# A Nanobody Against a MarR Family Regulator

A lone arginine stands on a β-strand of the target, beside a phenylalanine, a valine and an alanine. Nearby loops carry acidic side chains, and neighbouring helices present histidine, methionine, leucine and glutamine. This mixed surface belongs to a DNA-binding MarR family transcriptional regulator from Sphingomonadaceae.

Target sequence: MDVQAYEAPLTKWKATVLDYVRSGVPDLTNRQMALLMLIHMDEGPHTIRGVAKLLKVTKPVITRALNRLTDLRLARRAPNPADKRDVFAVATPEGAEFLQKLQRLSLGHA

Starting nanobody: QVKLEESGGGLVQAGGSLRLSCAASGRTFSNLFMGWFRQTPGKERELVAAIQVFDGITHYADSVKGRFTISRDNAKSTVYLQMNSLKPEDTAVYYCAASNMRLLSWYWGPGTQVTVSS

The predicted pose of the binder on its target:
Amino acid sequence: MDVQAYEAPLTKWKATVLDYVRSGVPDLTNRQMALLMLIHMDEGPHTIRGVAKLLKVTKPVITRALNRLTDLRLARRAPNPADKRDVFAVATPEGAEFLQKLQRLSLGHA
Amino acid sequence: QVKLEESGGGLVQAGGSLRLSCAASGRTFSNLFMGWFRQTPGKERELVAAIQVFDGITHYADSVKGRFTISRDNAKSTVYLQMNSLKPEDTAVYYCAASNMRLLSWYWGPGTQVTVSS
């Protein structure tokens, strides 16, 4: 068993979080970060209802997280022409860039 | 895996036009981006234009707005960049790109040279 690999993840996470804070980028809650990652890293379509179910939170919680992300241009809403009750949460180039920056911070502590 | 092949580059006089094409094959991403980057020697690749596959929304670098138009055909396998009013500053290698957000990276084509002579 590789003891170094077993012990590295939380130390790396701490260092990444400290660098994230130092970078001055917007501070996202865990729910906002999870929504951002789902929208950009998992194949869609993503809906408020679907994400709420996946994360075991209420729809208003996801709505507020999406509001924050859209205010920061890290995600956007799109209508579902097949079902007007659906609101899709959709990736943006700014959201992808944000996640690439986070990945670069993480790789700097590998 | 996505494979990208560009075509349409070449030499053109300032003020002229070129149309770049990018054929994509392999696994497609319905909710991600395809687009074009360009690179001059000694500089990093810069985004020129992108189209979101999900609903066709486009994004452009400020330096090309109003002159370049990105589009995608209805078969969803080819992306075009119409480049009008070309300037010598547009001279670069143009790369077709498709986002791969599971890996937080881009798939790249081999690149096509665009040279705009004054």

Every structure and effect described here comes from computer prediction, and none from measurement. Residues are numbered sequentially along each chain, without an antibody numbering scheme. Each candidate is built from, and compared with, the working design, meaning the best so far. At first this is the starting nanobody, which cannot be placed on the target with confidence.

## Candidate 1: L104R

With L104R in the binder's CDR3, predicted affinity falls. A hydrophobic leucine gives way to a long, positively charged arginine. Neither version has a dependable position on the target, so no particular contact can be blamed.

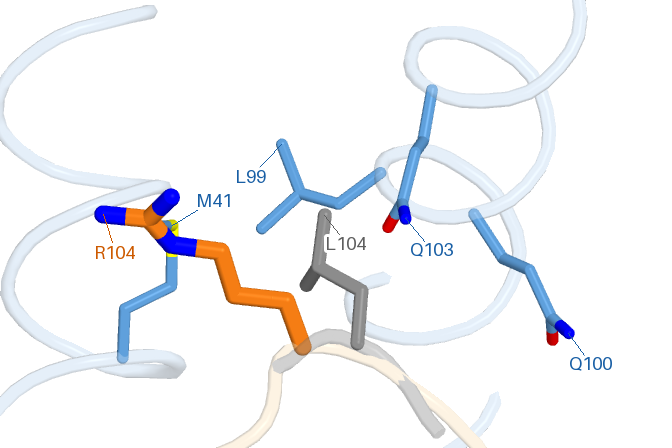
L104R near target Met41, Leu99, Gln100 and Gln103, with the old side chain gray, the new one orange and target residues blue. Here and below, any dashes link polar atoms that lie close in one sampled model; the text counts only contacts that most of the models share.

## Candidate 2: F33A and L103S

Pairing F33A in CDR1 with L103S in CDR3 lowers predicted affinity. Both substitutions strip away nonpolar surface that could be buried in an interface, but the binding geometry is too uncertain to show whether that is the cause.

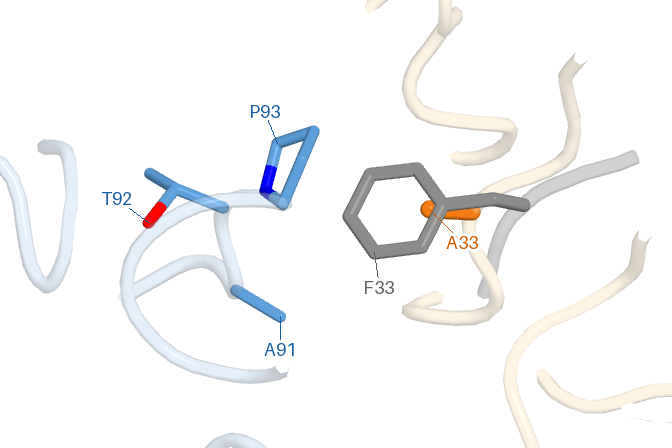
F33A with target Ala91, Thr92 and Pro93.

## Candidate 3: S30E and F54V

Predicted affinity drops with S30E and F54V. CDR1 acquires a negative charge, while CDR2 trades an aromatic ring for a small branched side chain. The complex stays ill defined, and the two effects cannot be separated.

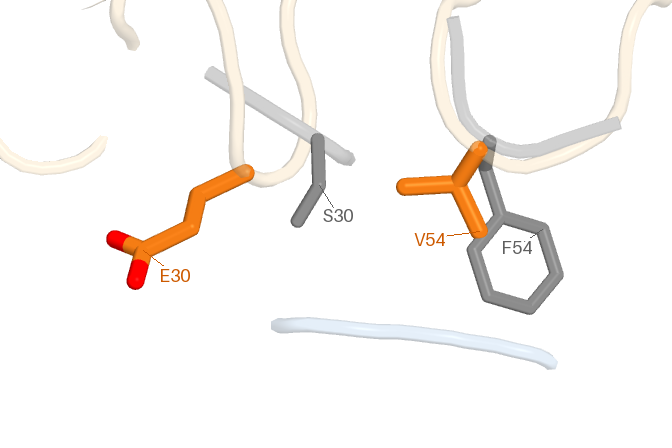
F54V and S30E, with the old binder laid onto the new pose and no target residue near enough to draw.

## Candidate 4: Q52L, I57F, R102F and L104F

The combination of Q52L and I57F in CDR2 with R102F and L104F in CDR3 reduces predicted affinity. The loops become more hydrophobic and far more aromatic, yet this added surface yields no convincing arrangement on the target.

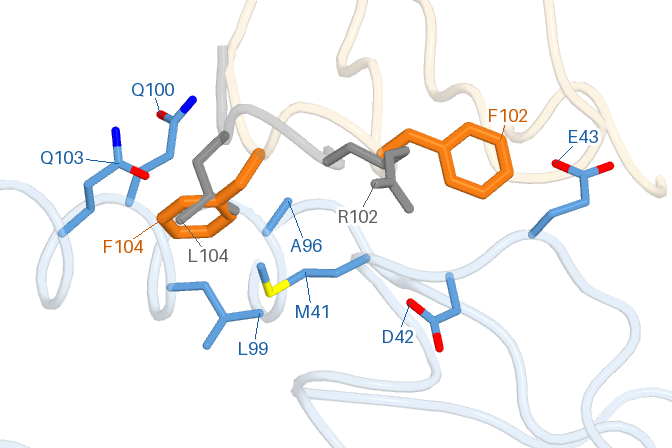
L104F and R102F with target residues including Met41, Glu43, Leu99 and Gln103.

## Candidate 5: Q52D

Q52D sends predicted affinity down. Aspartate is shorter than glutamine and brings to CDR2 a charge that is costly to bury without a partner. There are no reliable contacts against which to test that explanation.

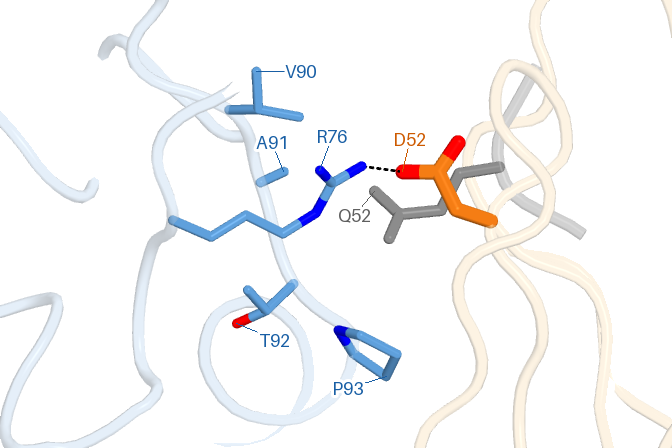
Q52D with target Arg76, Val90, Ala91, Thr92 and Pro93.

## Candidate 6: W106L

For W106L, in CDR3, the result is a fall in predicted affinity. Leucine lacks tryptophan's broad ring and its hydrogen-bond donor, although the unsettled pose leaves open whether either matters here.

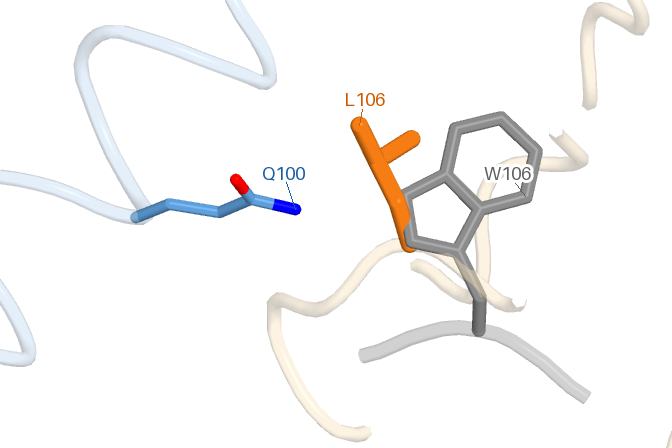
W106L with target Gln100.

## Candidate 7: N31I, M101I, L103S and L104V

When N31I in CDR1 joins M101I, L103S and L104V in CDR3, predicted affinity declines. Three positions become β-branched, which restricts their flexibility, and one turns small and polar. No trustworthy interface emerges to explain the loss, and the starting nanobody remains the working design.

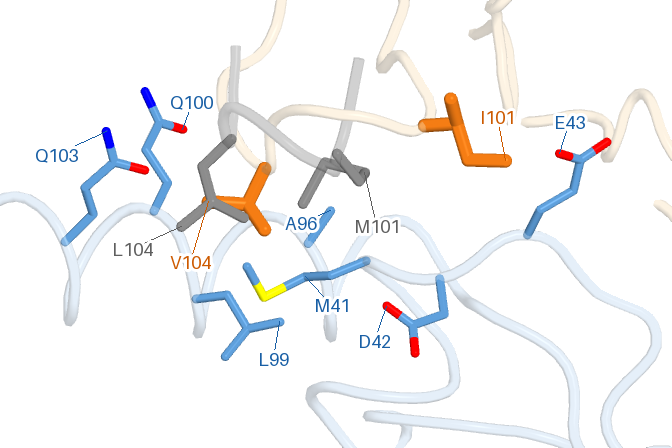
L104V and M101I with target residues including Met41, Glu43, Leu99 and Gln103.

## Candidate 8: S99Y

Predicted affinity rises with S99Y, and the nanobody now takes up a defined position. The new CDR3 tyrosine lies against Ala96 and Gln100 on a target helix. Alanine's small side chain leaves room for a flat ring, so tyrosine plausibly covers helix surface that serine cannot reach. S99Y enters the working design.

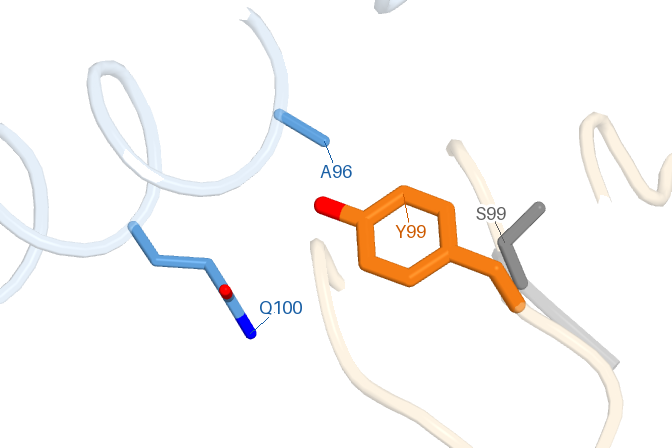
S99Y with target Ala96 and Gln100.

## Candidate 9: F54M and Y99S

Together, F54M and Y99S bring a steep fall in predicted affinity. In the working design, binder Phe54 in CDR2 rests on the target's strand residues Phe88 and Val90, while binder Tyr99 meets Ala96 and Gln100. With both rings gone, the pose is uncertain again. The return to serine undoes the previous gain and may suffice to explain this, so methionine's own effect is unknown.

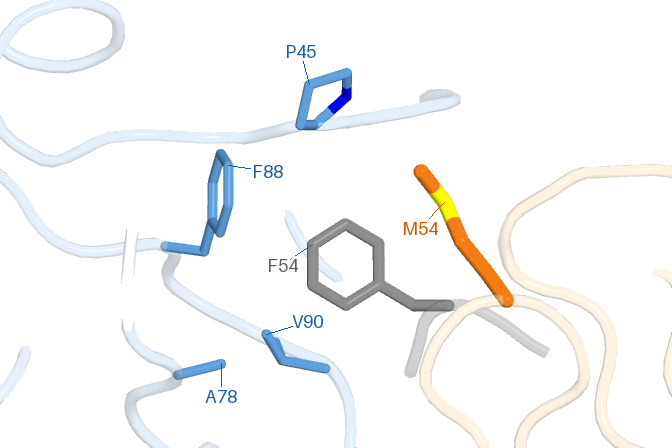
F54M with target Pro45, Ala78, Phe88 and Val90, the variant laid onto the earlier design's pose.

## Candidate 10: F33M

On its own, F33M lowers predicted affinity. Binder Phe33 spans target Ala91, Thr92 and Pro93, where a loop runs into a helix. Methionine keeps Thr92 and Pro93 but loses Ala91, suggesting that in this setting the slimmer chain covers the patch less well than the ring.

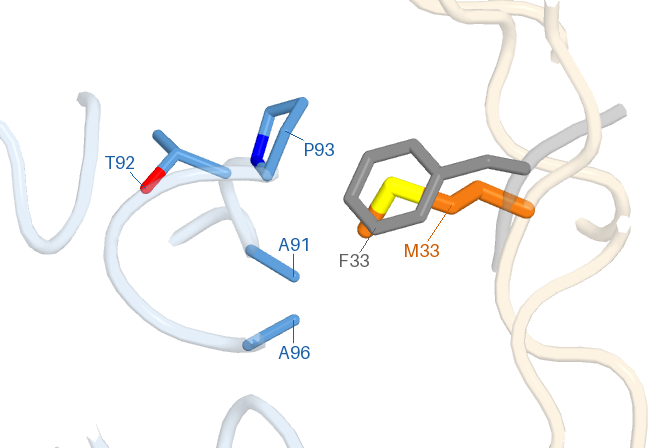
F33M with target Ala91, Thr92, Pro93 and Ala96.

## Candidate 11: L104I

L104I leaves predicted affinity essentially unchanged. Like leucine, isoleucine touches target Met41 and Gln103. It also reaches Leu99, and its backbone hydrogen bond moves from the target's Gln100 to Gln103.

Elsewhere, binder Tyr99 gains a hydrogen bond to the backbone of target Ala96, and binder Trp106 gains one to target Glu97, but binder Phe54 leaves Phe88 and Val90. Gains and losses appear to cancel, and the working design keeps leucine.

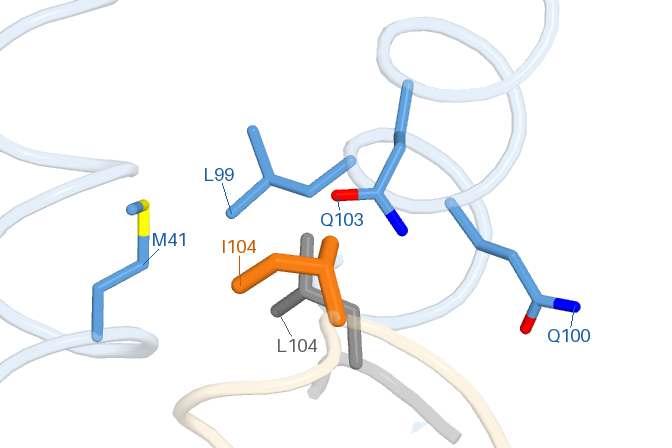
L104I with target Met41, Leu99, Gln100 and Gln103.

## Candidate 12: F33M, Q52N, I57Y and L104I

Combining F33M, Q52N, I57Y and L104I raises predicted affinity. Binder Met33 again misses target Ala91. In CDR2, the shorter Asn52 preserves glutamine's hydrogen bond to the Ala91 backbone but gives up the one to target Arg76. Binder Tyr57 takes over from isoleucine against Arg76, and an aromatic ring is a natural partner for arginine's flat, charged group. Binder Ile104 contacts target Met41, Leu99, Gln100 and Gln103, though without leucine's backbone hydrogen bond.

Since F33M alone is unfavorable and L104I alone is neutral, the gain may come from CDR2 or from the substitutions acting together. All four are carried forward.

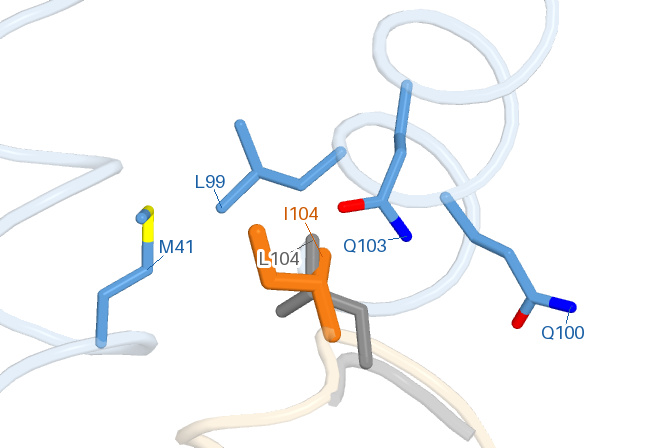
L104I, one of this candidate's substitutions, with target Met41, Leu99, Gln100 and Gln103.

## Candidate 13: L32I and Y57P

A fall in predicted affinity follows L32I and Y57P. In CDR1, binder Leu32 leans on target His40, a contact that isoleucine fails to hold. Proline at position 57 still meets target Arg76 and adds Ala78 and Val90. The binder's Met33, Asn52 and His59 also pick up contacts, with Ala91, Val90 and Arg76 respectively.

However, binder Asp55 loses its salt bridge to Arg76, binder Phe54 loses Val90, and binder Ile104 loses Gln103. The new packing apparently does not repay these losses, though neither substitution can be singled out.

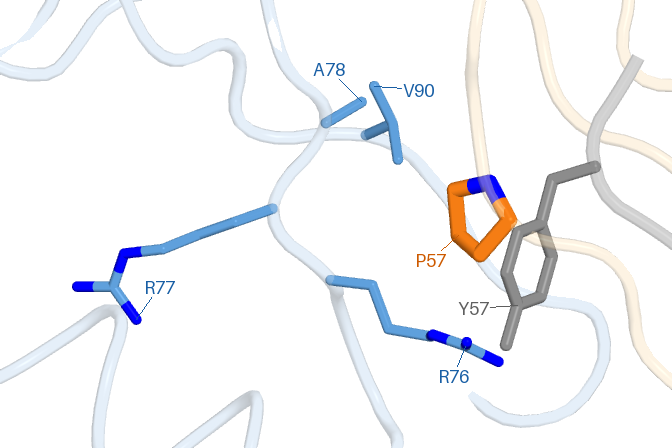
Y57P with target Arg76, Arg77, Ala78 and Val90.

## Candidate 14: F29D and L32G

With F29D and L32G, both in CDR1, predicted affinity falls sharply. Binder Phe29 has no lasting target contact, but aspartate there puts a negative charge close to target Glu43. Glycine at position 32 has no side chain to lay on target His40.

Binder Asn31 gains a hydrogen bond to the His40 backbone and joins binder Met33 against Ala91, while the binder's Phe54 and His59 lose Pro45 and Thr92 respectively. Charge repulsion and lost packing probably both contribute.

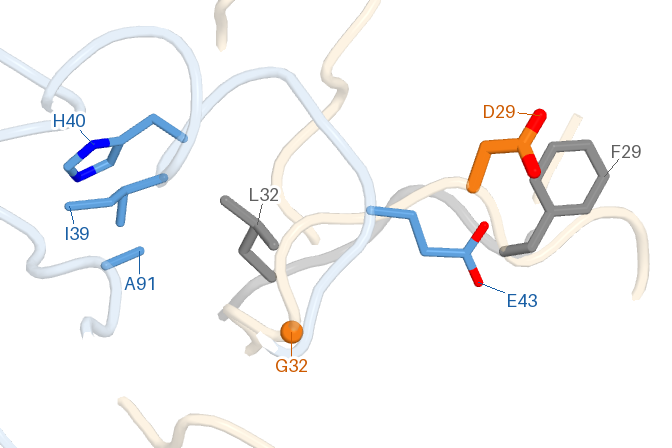
L32G and F29D with target Ile39, His40, Glu43 and Ala91.

## Candidate 15: I104F

I104F causes a large drop in predicted affinity. Phenylalanine retains target Met41 and Gln103 but loses isoleucine's contacts with Leu99 and Gln100. Because leucine and isoleucine perform alike here, the likely difficulty is shape: a wide, rigid ring seems to fit between these helices less well than a branched aliphatic chain.

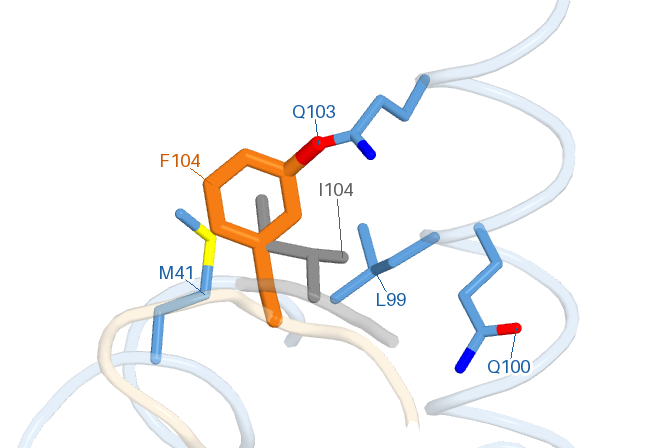
I104F with target Met41, Leu99, Gln100 and Gln103.

## Candidate 16: N31I and N100R

Predicted affinity climbs steeply with N31I in CDR1 and N100R in CDR3. Neither position makes a steady contact with the target, before or after. The change appears at their neighbours: binder Tyr99 now packs against target His40 and hydrogen-bonds to it, and the backbone of binder Arg102 hydrogen-bonds to the His40 backbone.

The substitutions may act indirectly, by shaping the loops so that CDR3 sits closer to His40. Their separate contributions are unknown, and both join the working design.

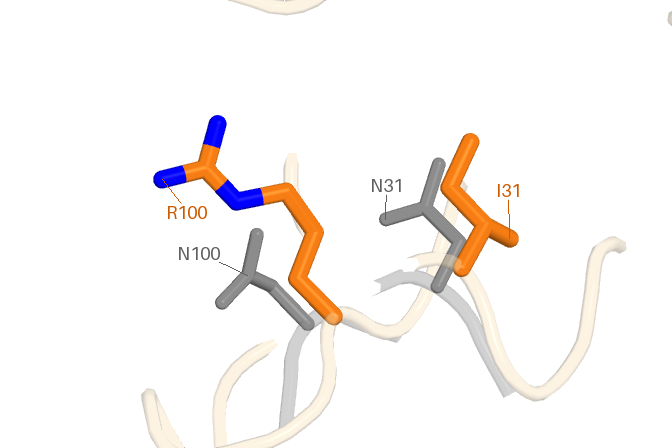
N31I and N100R, with no target residue near enough to draw.

## The final design

Candidate 16 is the best overall, with a confidently modelled interface and a predicted affinity far above that of the start. It carries N31I, F33M, Q52N, I57Y, S99Y, N100R and L104I.

Final sequence: QVKLEESGGGLVQAGGSLRLSCAASGRTFSILMMGWFRQTPGKERELVAAINVFDGYTHYADSVKGRFTISRDNAKSTVYLQMNSLKPEDTAVYYCAAYRMRLISWYWGPGTQVTVSS

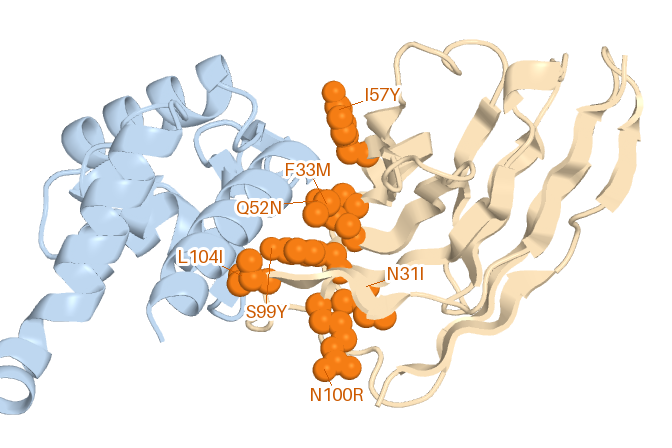
The whole final complex, with the target pale blue, the binder pale orange and the side chains that differ from the start shown as orange spheres.

## What the target asks of a binder

On the helices, the predictions favor tyrosine at binder position 99, the only substitution that helps on its own. Its ring covers target Ala96 and His40, and it also hydrogen-bonds to the histidine. The binder's Leu32 and the backbone of its Arg102 engage His40 too. Position 104 suits isoleucine or leucine against target Met41 and Gln103, while binder Met101 lies along target Met41 and Glu43.

On the strands, the favored arrangement surrounds target Arg76 with an acid and a ring, binder Asp55 and Tyr57, and sets binder Phe54 on target Pro45, Phe88 and Val90. Binder Asn52 supplies an amide to hydrogen-bond with the target's Ala91 backbone. Binder Met33 covers target Ala91, Thr92 and Pro93 in the final model, with binder Leu47 and His59 also meeting Pro93. These roles rest mainly on modelled contacts, as do the possible loop-shaping effects of binder Ile31 and Arg100.

The predictions argue against serine at binder position 99 and phenylalanine at 104. Less firmly, since the substitutions come in pairs, they discourage an acid near target Glu43, the loss of binder Leu32 from His40, and changes that break the salt bridge to Arg76.